Substitutions in an antibody Fv against the endoribonuclease YoeB

The target is the endoribonuclease YoeB, with this sequence: MKQSNWQVKMVRSARGDLKKVRQSYLRDTFSEILATLKTNPFEETQSFEKLTPPAAGKYSRRLNGQHRVVYKVDKAKQIVTILSLSAWPHYK

The starting Fv, numbered sequentially along each chain, is: VH: EVQLVQSGRGLVRPGGSLRLSCAASGFTFSKHYMSWVRQGPGMGLEWVSTINPSGTLIYYVDSVKGRFTISRDNSKDTLFLHMTSLRAEDTAVYYCAKRYEIDGPIRYLDSWGQGTLVTVSS VL: DIVMTQSPSTLSASVGDRVTITCRASQSIGIFLAWYQQKPGKAPKLLMYKANILHTGVPSRFSGSGSGTEFTLTISSLQTDDFATYYCQKHSVGRYTFGPGTKVEIK

A model of the two together, with the target as the first chain:
Amino acid sequence: MKQSNWQVKMVRSARGDLKKVRQSYLRDTFSEILATLKTNPFEETQSFEKLTPPAAGKYSRRLNGQHRVVYKVDKAKQIVTILSLSAWPHYK
Amino acid sequence: EVQLVQSGRGLVRPGGSLRLSCAASGFTFSKHYMSWVRQGPGMGLEWVSTINPSGTLIYYVDSVKGRFTISRDNSKDTLFLHMTSLRAEDTAVYYCAKRYEIDGPIRYLDSWGQGTLVTVSS
Amino acid sequence: DIVMTQSPSTLSASVGDRVTITCRASQSIGIFLAWYQQKPGKAPKLLMYKANILHTGVPSRFSGSGSGTEFTLTISSLQTDDFATYYCQKHSVGRYTFGPGTKVEIK
């Protein structure tokens, strides 16, 4: 119920998209998702979804109608790793 | 249909305490961010506090931080605001409100309670 | 923090008038602005979101426009039910910022 200390990391390939998100109207939405990941990466908000296959331990949260934050969770180490800010296929 | 039914009016002296409640129905309360918004006499709307579904993320306007505590009981679909060290400037109608949860950038308060008048007076 | 302003603070109008209310943000908020209507003694009601999308049950005489830093709410033909105070609003990380309100009064 109370705050958990989850470490949030990001793969290198997602860092370019992060810069674009931070410079856009999505900046505040991403900040809210990041705050959620740091305290409860399983909170059922922001269109939380466990991705298939379930054994991969991957999840998503919606930035908007087109963009998602995709991440994996290591419960034992309490680490969340952001894998992509997907639906930026229109950008290299 | 969404309903937010708030506790009745409160009259309290400066320095006093009061606990407001807001009973929810018609939606899955445990999946929604909830907020308190207040309105002083003849004044505009001022956001007070927000709580996420699990109660792990809590936000306050600076003027009430350390004095007010937002909480929720998801088993009873009820939102609370515990106010302490009350001041005359806290006199207002306090509304509870439900956040719209469809799109990440869309953060609107789509349903509001009827309001609770809190009067802080000597 | 982003400061929201509204103009005019008060306007007087007659039934049938076209009414326009302006909301300005100190920094760009894209299209992510909401409008609320509040009648005396009542709770606010969500009127419009995403700058121009009407909430369920809102009459088509209400319309919105704008993006970035400047937004307008227009009532094409004012009705008696529309005399109220209108607030714009944006959100940032669990926090809400309301404009100061525009009161629409009967002339």
């Amino acid at each position: 119920m109370k705050q958990s200390n989850w470490q949030v990391k990001m793969v290198r390939s997602a860092r370019g998209d992060l810069k674009k998100v931070r410079q856009s109207y999505l900046r505040d939405t991403f900040s809210e998702i990041l705050a959620t990941l740091k305290t409860n990466p399983f909170e059922e908000t922001q269109s939380f979804e466990k991705l298939t296959p379930p054994a991969a331990g991957k999840y998503s949260r919606r930035l908007n109608g087109q963009h998602r934050v995709v991440y994996k969770v290591d419960k034992a180490k309490q680490i969340v790793t952001i894998l992509s800010l997907s639906a930026w296929p229109h950008y290299k | 249909e969404v309903q937010l039914v708030q506790s009745g009016r409160g009259l309290v002296r400066p320095g006093g305490s009061l606990r407001l409640s807001c009973a929810a129905s018609g939606f899955t309360f445990s999946k929604h961010y909830m907020s308190w918004v207040r309105q002083g006499p003849g004044m505009g709307l001022e956001w007070v506090s927000t709580i996420n579904p699990s109660g792990t993320l809590i936000y306050y306007v600076d003027s009430v931080k350390g004095r007010f505590t937002i909480s929720r009981d998801n088993s009873k679909d009820t939102l609370f605001l515990h106010m302490t060290s009350l001041r005359a400037e806290d006199t207002a109608v306090y509304y509870c409100a439900k956040r719209y949860e469809i799109d990440g950038p869309i953060r609107y308060l789509d349903s509001w309670g009827q309001g609770t008048l809190v009067t802080v007076s000597s | 923090d982003i400061v929201m302003t509204q103009s005019p603070s008060t306007l007087s109008a007659s039934v049938g008038d076209r009414v326009t209310i302006t909301c300005r943000a100190s920094q760009s908020i894209g299209i992510f602005l909401a409008w609320y209507q509040q009648k005396p003694g009542k709770a606010p009601k969500l009127l419009m979101y995403k700058a121009n999308i009407l909430h369920t049950g809102v009459p088509s005489r209400f319309s919105g426009s704008g993006s970035g830093t400047e937004f307008t709410l227009t009532i094409s033909s004012l009705q008696t039910d529309d005399f109220a105070t209108y607030y714009c609003q944006k959100h940032s990380v669990g926090r809400y910022t309301f404009g100061p309100g525009t009161k629409v009064e009967i002339k």

Every structure and outcome here is a computed prediction, and none comes from measurement.

1. What does tyrosine in place of heavy-chain Ser54, in CDR-H2, do? Predicted binding is weaker, and the starting Fv stays as the working design. The serine only grazes the target's Asn40 and Glu43. The variant cannot be positioned reliably on the target, so its contacts are unknown, but an aromatic ring may be too bulky here.

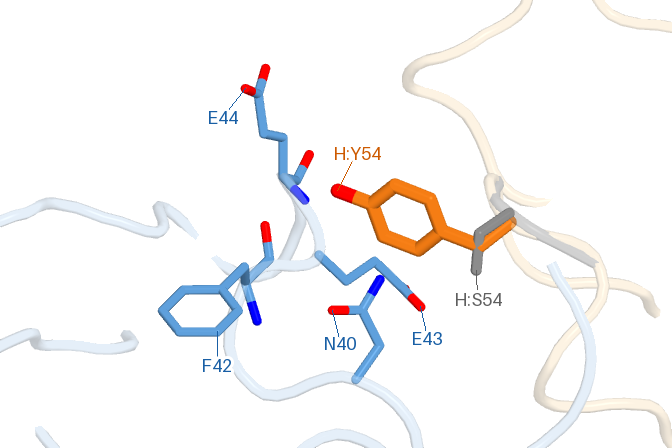
Tyrosine in place of heavy-chain Ser54, overlaid on the earlier pose near the target's Asn40 and Glu43, with the old side chain gray, the new one orange and target residues blue. Throughout, dashed lines are the polar contacts of just the one model drawn; the text goes by what most predictions agree on, which may be fewer bonds.

2. How does valine in place of heavy-chain Thr56, in the same loop, fare? The modelled interface improves, and valine enters the working design. Threonine only brushes the target's Gln3, Thr39 and Asn40, whereas valine packs against Gln3 and Thr39. Exchanging a hydroxyl for a methyl probably suits the nonpolar parts of those side chains. Elsewhere, heavy-chain Glu101 gains contact with the target's Thr45 and the backbone of Gln46, although heavy-chain Arg107 loses its hydrogen bond to the target's Thr29.

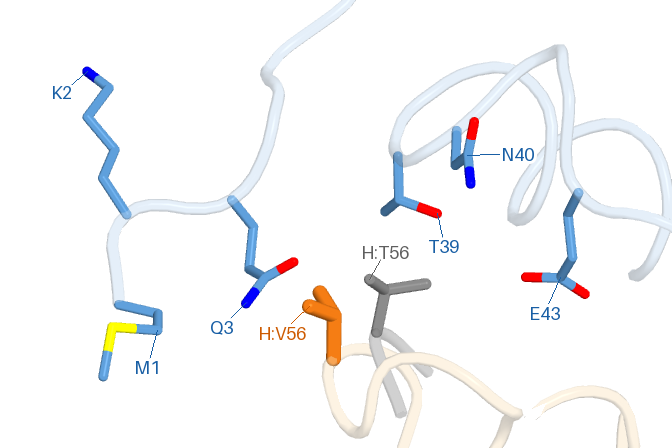
Valine in place of heavy-chain Thr56, with the target's Gln3, Thr39 and Asn40.

3. What follows from valine in place of light-chain Ile29, in CDR-L1? Predicted binding is about the same, so isoleucine stays. It makes only glancing contact with the target's Tyr25, and the shorter valine has no consistent contact. The missing carbon seems to contribute little.

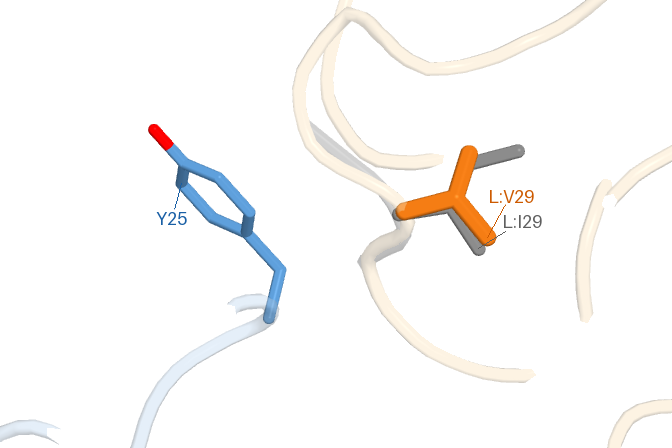
Valine in place of light-chain Ile29, with the target's Tyr25.

4. What happens with asparagine in place of heavy-chain Asp103, in CDR-H3? The modelled interface deteriorates, and aspartate is kept. Aspartate lies at the fringe of the target's Ser47 and Arg62, while asparagine makes a backbone hydrogen bond to Ser47 and rests against Arg62. These closer contacts do not explain the result. Losing a negative charge near the positive arginine may outweigh them.

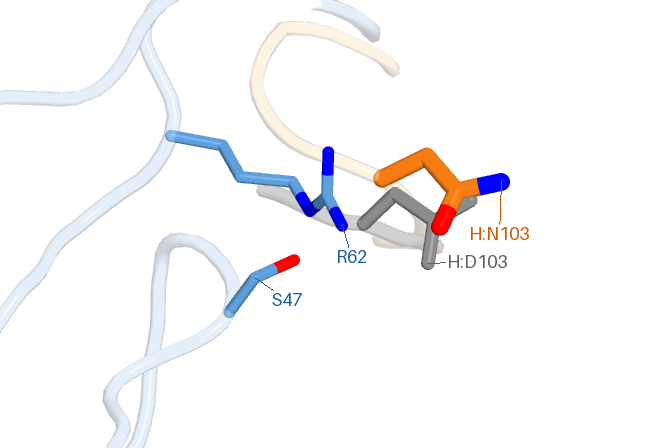
Asparagine in place of heavy-chain Asp103, with the target's Ser47 and Arg62.

5. What comes of combining glycine in place of heavy-chain Pro53, threonine in place of heavy-chain Val56 and asparagine in place of light-chain His91? Predicted binding is much weaker, and none is adopted. Pro53 had packed against the target's Glu43 and Thr45, Val56 against its Gln3 and Thr39, and His91 had skimmed its Asp28 and Glu32. No dependable pose emerges. Threonine undoes step 2 and glycine may loosen CDR-H2, but the loss cannot be divided among the substitutions.

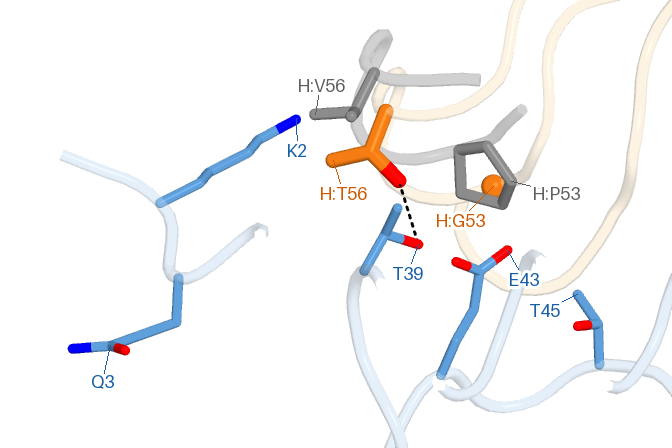
Threonine in place of heavy-chain Val56 and glycine in place of heavy-chain Pro53, with the target's Gln3, Thr39, Glu43 and Thr45.

6. How does the heavy chain take threonine in place of Val56, aspartate in place of Glu101 and aspartate in place of Pro105? The modelled interface deteriorates sharply, leaving the working design as it is. Besides the valine's packing, this puts at risk Glu101's contacts with the target's Thr45 and Gln46, and Pro105's with its Leu63 and Asn64. The variant's placement is uncertain. A shorter reach at 101 or a charge beside the target's leucine could each be costly, but neither is tested alone.

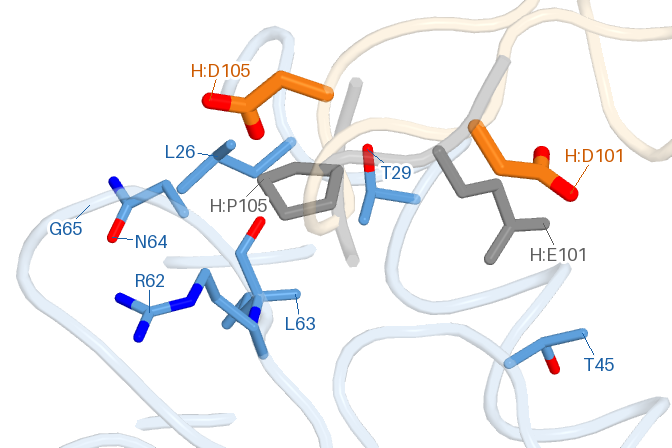
Aspartates in place of heavy-chain Pro105 and Glu101, with the target's Thr45, Leu63 and Asn64.

7. What about alanine in place of Ser54, tyrosine in place of Leu57 and asparagine in place of Arg107, all in the heavy chain? Predicted binding is far weaker, and the set is dropped. Ser54 has no regular contact in the working design, but Leu57 lies against the target's Ala35 and Thr39, and Arg107 forms a salt bridge with its Glu32. Asparagine cannot supply that charge, and tyrosine may crowd the target's helix. With no trustworthy pose, both remain conjectures.

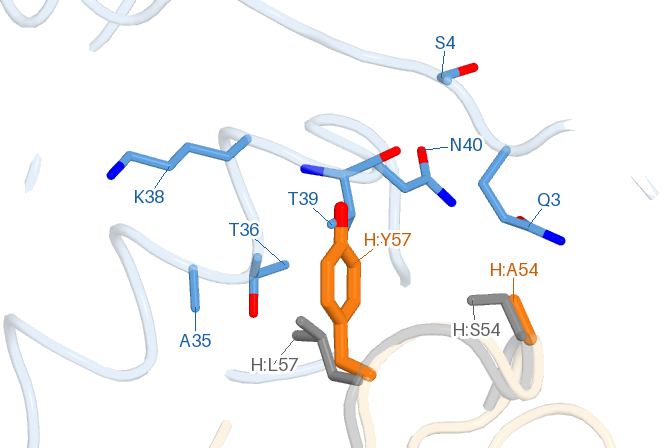
Tyrosine in place of heavy-chain Leu57 and alanine in place of heavy-chain Ser54, overlaid on the earlier pose near the target's Ala35, Thr39 and Asn40.

8. What does threonine in place of heavy-chain Leu57, in CDR-H2, do by itself? It makes predicted binding weaker, so leucine remains. Leucine packs against the target's Ala35 and Thr39, which threonine scarcely reaches. The shorter, more polar side chain probably leaves this patch of helix poorly covered. Heavy-chain Glu101 also loses its hydrogen bond to the backbone of the target's Gln46.

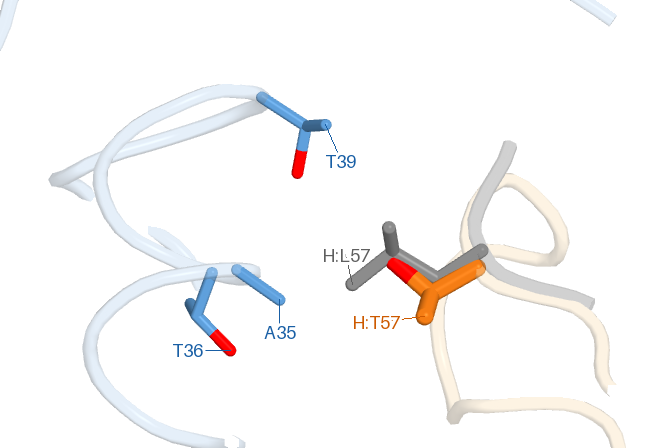
Threonine in place of heavy-chain Leu57, with the target's Ala35, Thr36 and Thr39.

9. And phenylalanine in place of heavy-chain Leu57? The modelled interface deteriorates greatly, and leucine again stays. No reliable pose shows what becomes of the packing on the target's Ala35 and Thr39. Together with step 8, this suggests that shape matters as well as nonpolar character: threonine seems too short, and a rigid ring too hard to accommodate.

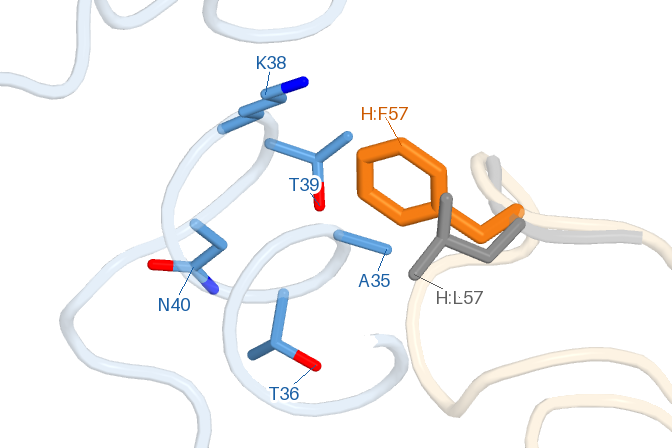
Phenylalanine in place of heavy-chain Leu57, overlaid on the earlier pose near the target's Ala35 and Thr39.

10. What is the effect of methionine in place of light-chain Gly30, in CDR-L1? Predicted binding is weaker, and glycine is retained. Glycine just meets the target's Tyr25, while methionine packs against both Ser24 and Tyr25. However, light-chain Ser92 loses its hydrogen bond to the target's Asp28, and heavy-chain Glu101 loses hold of the target's Thr45 and Gln46. The added bulk may nudge the Fv away from more useful contacts.

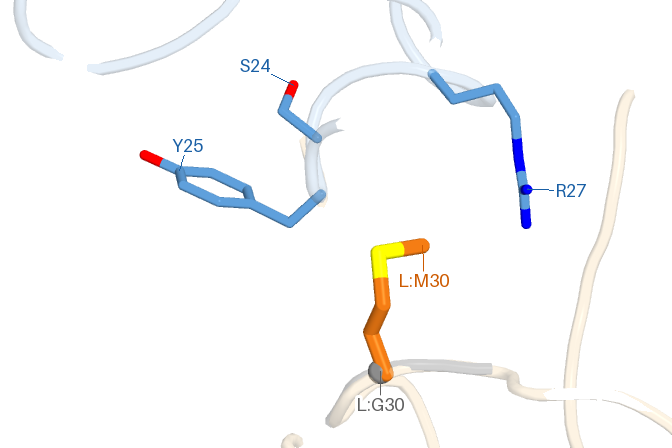
Methionine in place of light-chain Gly30, with the old binder overlaid on the new pose near the target's Ser24 and Tyr25.

11. What results from leucine in place of heavy-chain Tyr100, glycine in place of heavy-chain Ile106 and valine in place of light-chain Ile29? Predicted binding is much stronger, and all three join the working design. Neither heavy-chain position engages the target steadily before or after, and light-chain position 29 still only grazes the target's Tyr25. Instead, the pose shifts. Heavy-chain Asp103 gains a hydrogen bond to the target's Ser47, heavy-chain Lys31 takes over from heavy-chain Tyr33 against the target's Thr45, and heavy-chain Leu57 trades the target's Thr39 for Glu32. Heavy-chain Asn52 loses its hydrogen bond to the target's Glu43. Since valine alone changes little in step 3, the smaller side chains may be letting CDR-H3 settle differently, though no single substitution can be credited.

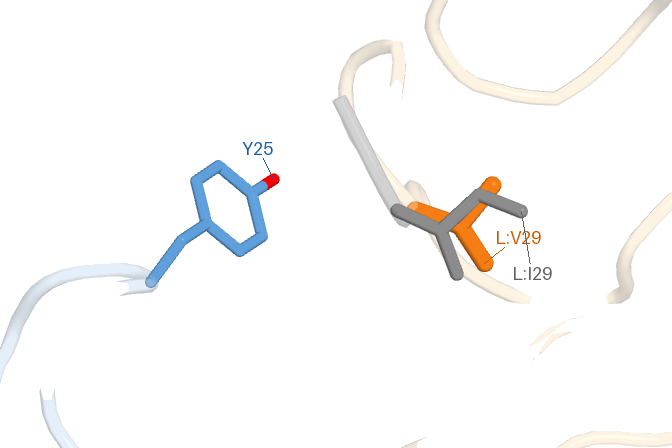
Valine in place of light-chain Ile29, with the old binder overlaid on the new pose near the target's Tyr25.

12. How do methionine in place of Leu57, serine in place of Asp103 and isoleucine in place of Pro105 work together in the heavy chain? The modelled interface deteriorates severely, and none is carried forward. In the shifted pose, Leu57 covers the target's Glu32 and Ala35, Asp103 engages its Ser47, Arg62 and Asn64, and Pro105 sits against its Tyr25 and Leu26. The variant has no well-defined pose. Losing the aspartate's charge or the proline's rigidity could contribute, but the effects are not separable.

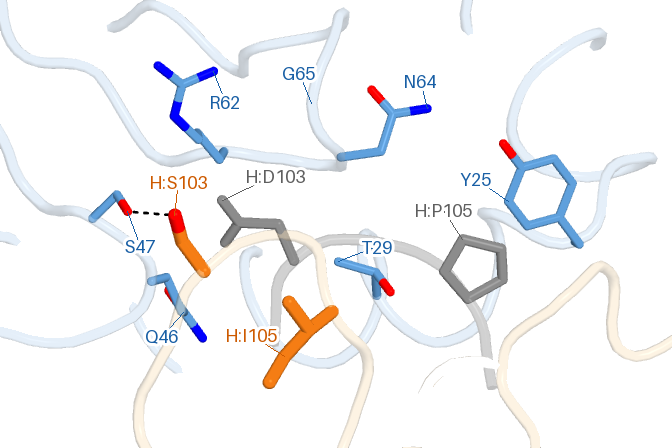
Serine in place of heavy-chain Asp103 and isoleucine in place of heavy-chain Pro105, with the target's Tyr25, Ser47, Arg62 and Asn64.

13. What does aspartate in place of light-chain Val93, in CDR-L3, bring? Predicted binding is stronger, and the working design takes it up. The valine's backbone hydrogen bond to the target's Asp28 is preserved, and aspartate adds a salt bridge to the target's Arg27. It also puts a negative charge close to Asp28, but the attraction to the arginine appears to outweigh that repulsion.

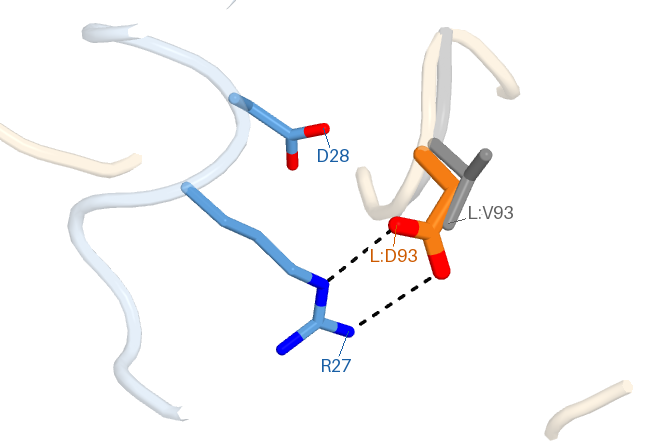
Aspartate in place of light-chain Val93, with the target's Arg27 and Asp28.

14. How does tyrosine in place of heavy-chain Val56 compare? The modelled interface is about as good as before, so valine stays. Valine now packs against the target's Thr39, and tyrosine extends the contact to Ala35 and Lys38. There seems to be room for a ring, though the wider coverage brings no evident benefit.

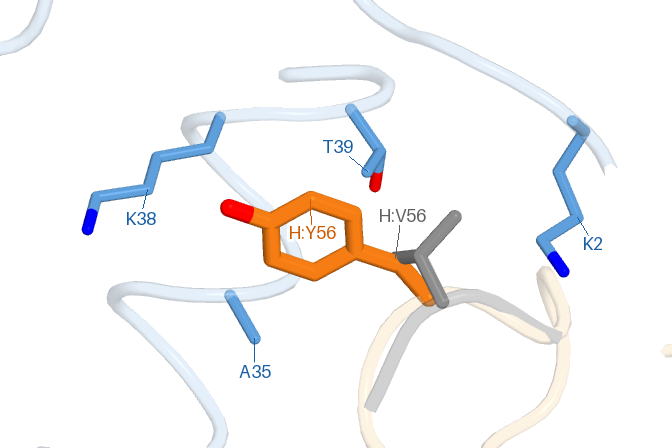
Tyrosine in place of heavy-chain Val56, with the target's Ala35, Lys38 and Thr39.

15. What happens with phenylalanine in place of heavy-chain Tyr33, in CDR-H1? Predicted binding is essentially unchanged, and tyrosine is kept. Both rings lie against the target's Glu32, which suggests that the ring makes the contact and the hydroxyl adds little.

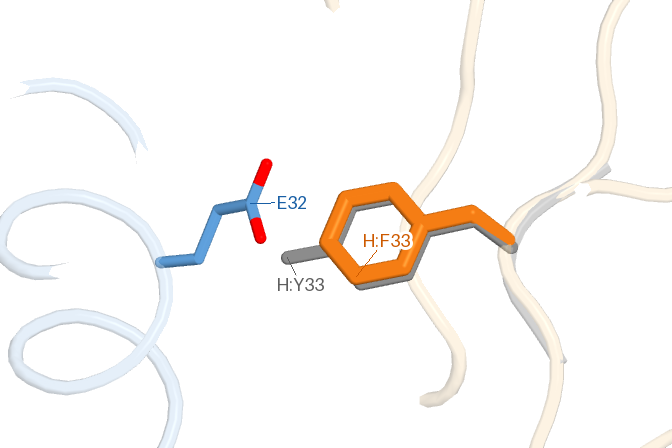
Phenylalanine in place of heavy-chain Tyr33, with the target's Glu32.

16. What follows from glutamate in place of heavy-chain Ser54? Predicted binding is much weaker, so serine remains. Serine lightly touches the target's Thr39 and Glu43. Glutamate packs against Thr39 but brings its negative charge close to Glu43. In the heavy chain, Val56, Asp103 and Gly104 also lose their respective contacts with the target's Thr39, Ser47 and Thr29. Repulsion probably contributes, and given the tyrosine in step 1, size may too.

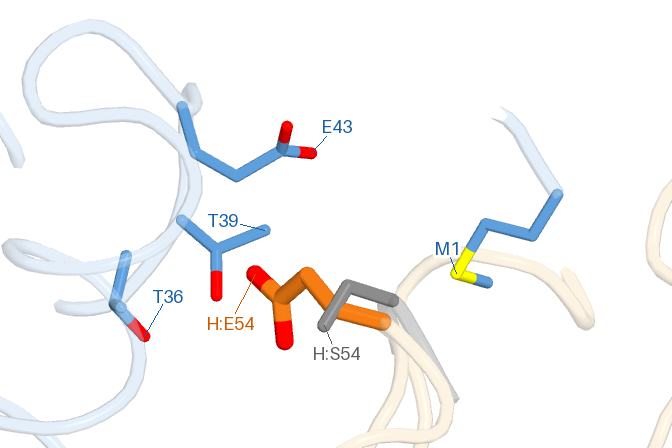
Glutamate in place of heavy-chain Ser54, with the target's Thr39 and Glu43.

17. How does glycine in place of heavy-chain Asp103 fare? The modelled interface deteriorates, and the working design keeps aspartate. Its hydrogen bond to the target's Ser47 and its packing against Arg62 and Asn64 give way to a faint contact with the target's Leu63. As in step 4, the result fits a preference for negative charge here, although glycine also removes the whole side chain.

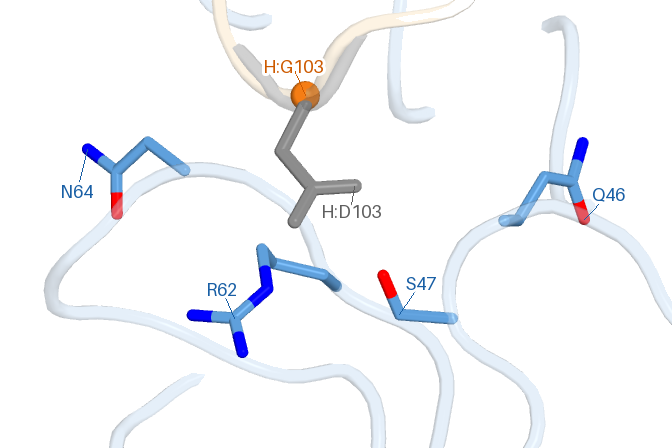
Glycine in place of heavy-chain Asp103, with the target's Ser47, Arg62 and Asn64.

18. What comes of arginine in place of heavy-chain Asn52, lysine in place of heavy-chain Asp103 and proline in place of light-chain Gly94? Predicted binding is far weaker, and the set is discarded. Asn52 and Gly94 had only skirted the target's Ala35 and Asp28 respectively, while Asp103 had engaged its Ser47, Arg62 and Asn64. The variant cannot be placed with confidence. Lysine could be repelled by the target's Arg62, but the bulky arginine or rigid proline may share the responsibility.

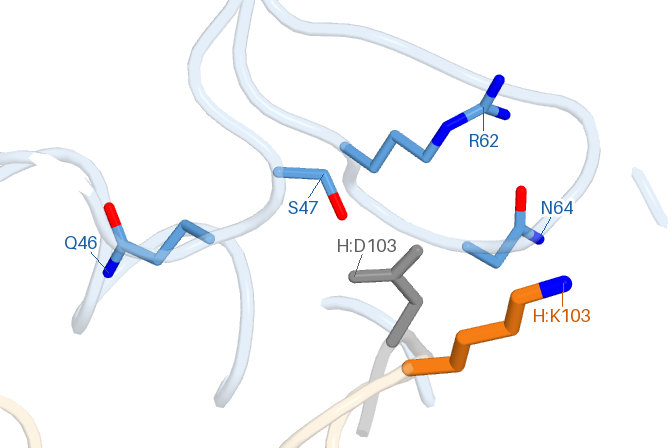
Lysine in place of heavy-chain Asp103, overlaid on the earlier pose near the target's Ser47, Arg62 and Asn64.

The best design overall is the working design from step 13, with heavy-chain Val56, Leu100 and Gly106 and light-chain Val29 and Asp93. Its interface is modelled with confidence, and its predicted binding is much stronger than that of the starting Fv. Its sequence is: VH: EVQLVQSGRGLVRPGGSLRLSCAASGFTFSKHYMSWVRQGPGMGLEWVSTINPSGVLIYYVDSVKGRFTISRDNSKDTLFLHMTSLRAEDTAVYYCAKRLEIDGPGRYLDSWGQGTLVTVSS VL: DIVMTQSPSTLSASVGDRVTITCRASQSVGIFLAWYQQKPGKAPKLLMYKANILHTGVPSRFSGSGSGTEFTLTISSLQTDDFATYYCQKHSDGRYTFGPGTKVEIK

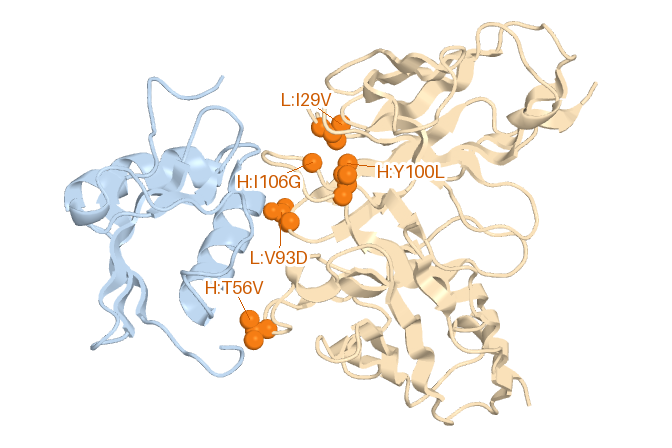
The whole final complex, with the target pale blue, the binder pale orange and side chains that differ from the start as orange spheres.

What, then, does this target want from a binder? The predictions favor matching charges. Heavy-chain Arg99 and Arg107 pair with the target's Glu32, light-chain Asp93 pairs with its Arg27, and heavy-chain Asp103 bonds to its Ser47 beside Arg62. Both aspartates are supported by single substitutions, whereas the case for the arginines rests mainly on their contacts.

They also favor moderately sized nonpolar side chains against the target's helix from Glu32 to Thr39: leucine at heavy-chain 57 and valine at heavy-chain 56, where tyrosine serves about equally well. Either tyrosine or phenylalanine suits heavy-chain 33. Heavy-chain Pro105 and light-chain Phe32 pack against the target's Tyr25, and heavy-chain Lys31 against its Glu44 and Thr45. Leucine and glycine at heavy-chain 100 and 106 are favored as part of a combination with light-chain Val29, probably through loop shape.

The predictions argue against a bulky or acidic residue at heavy-chain 54, threonine or phenylalanine at heavy-chain 57, removal of the charge at heavy-chain 103, and a long side chain at light-chain 30. Extra contact at a substituted position is not enough, particularly when it costs contacts elsewhere.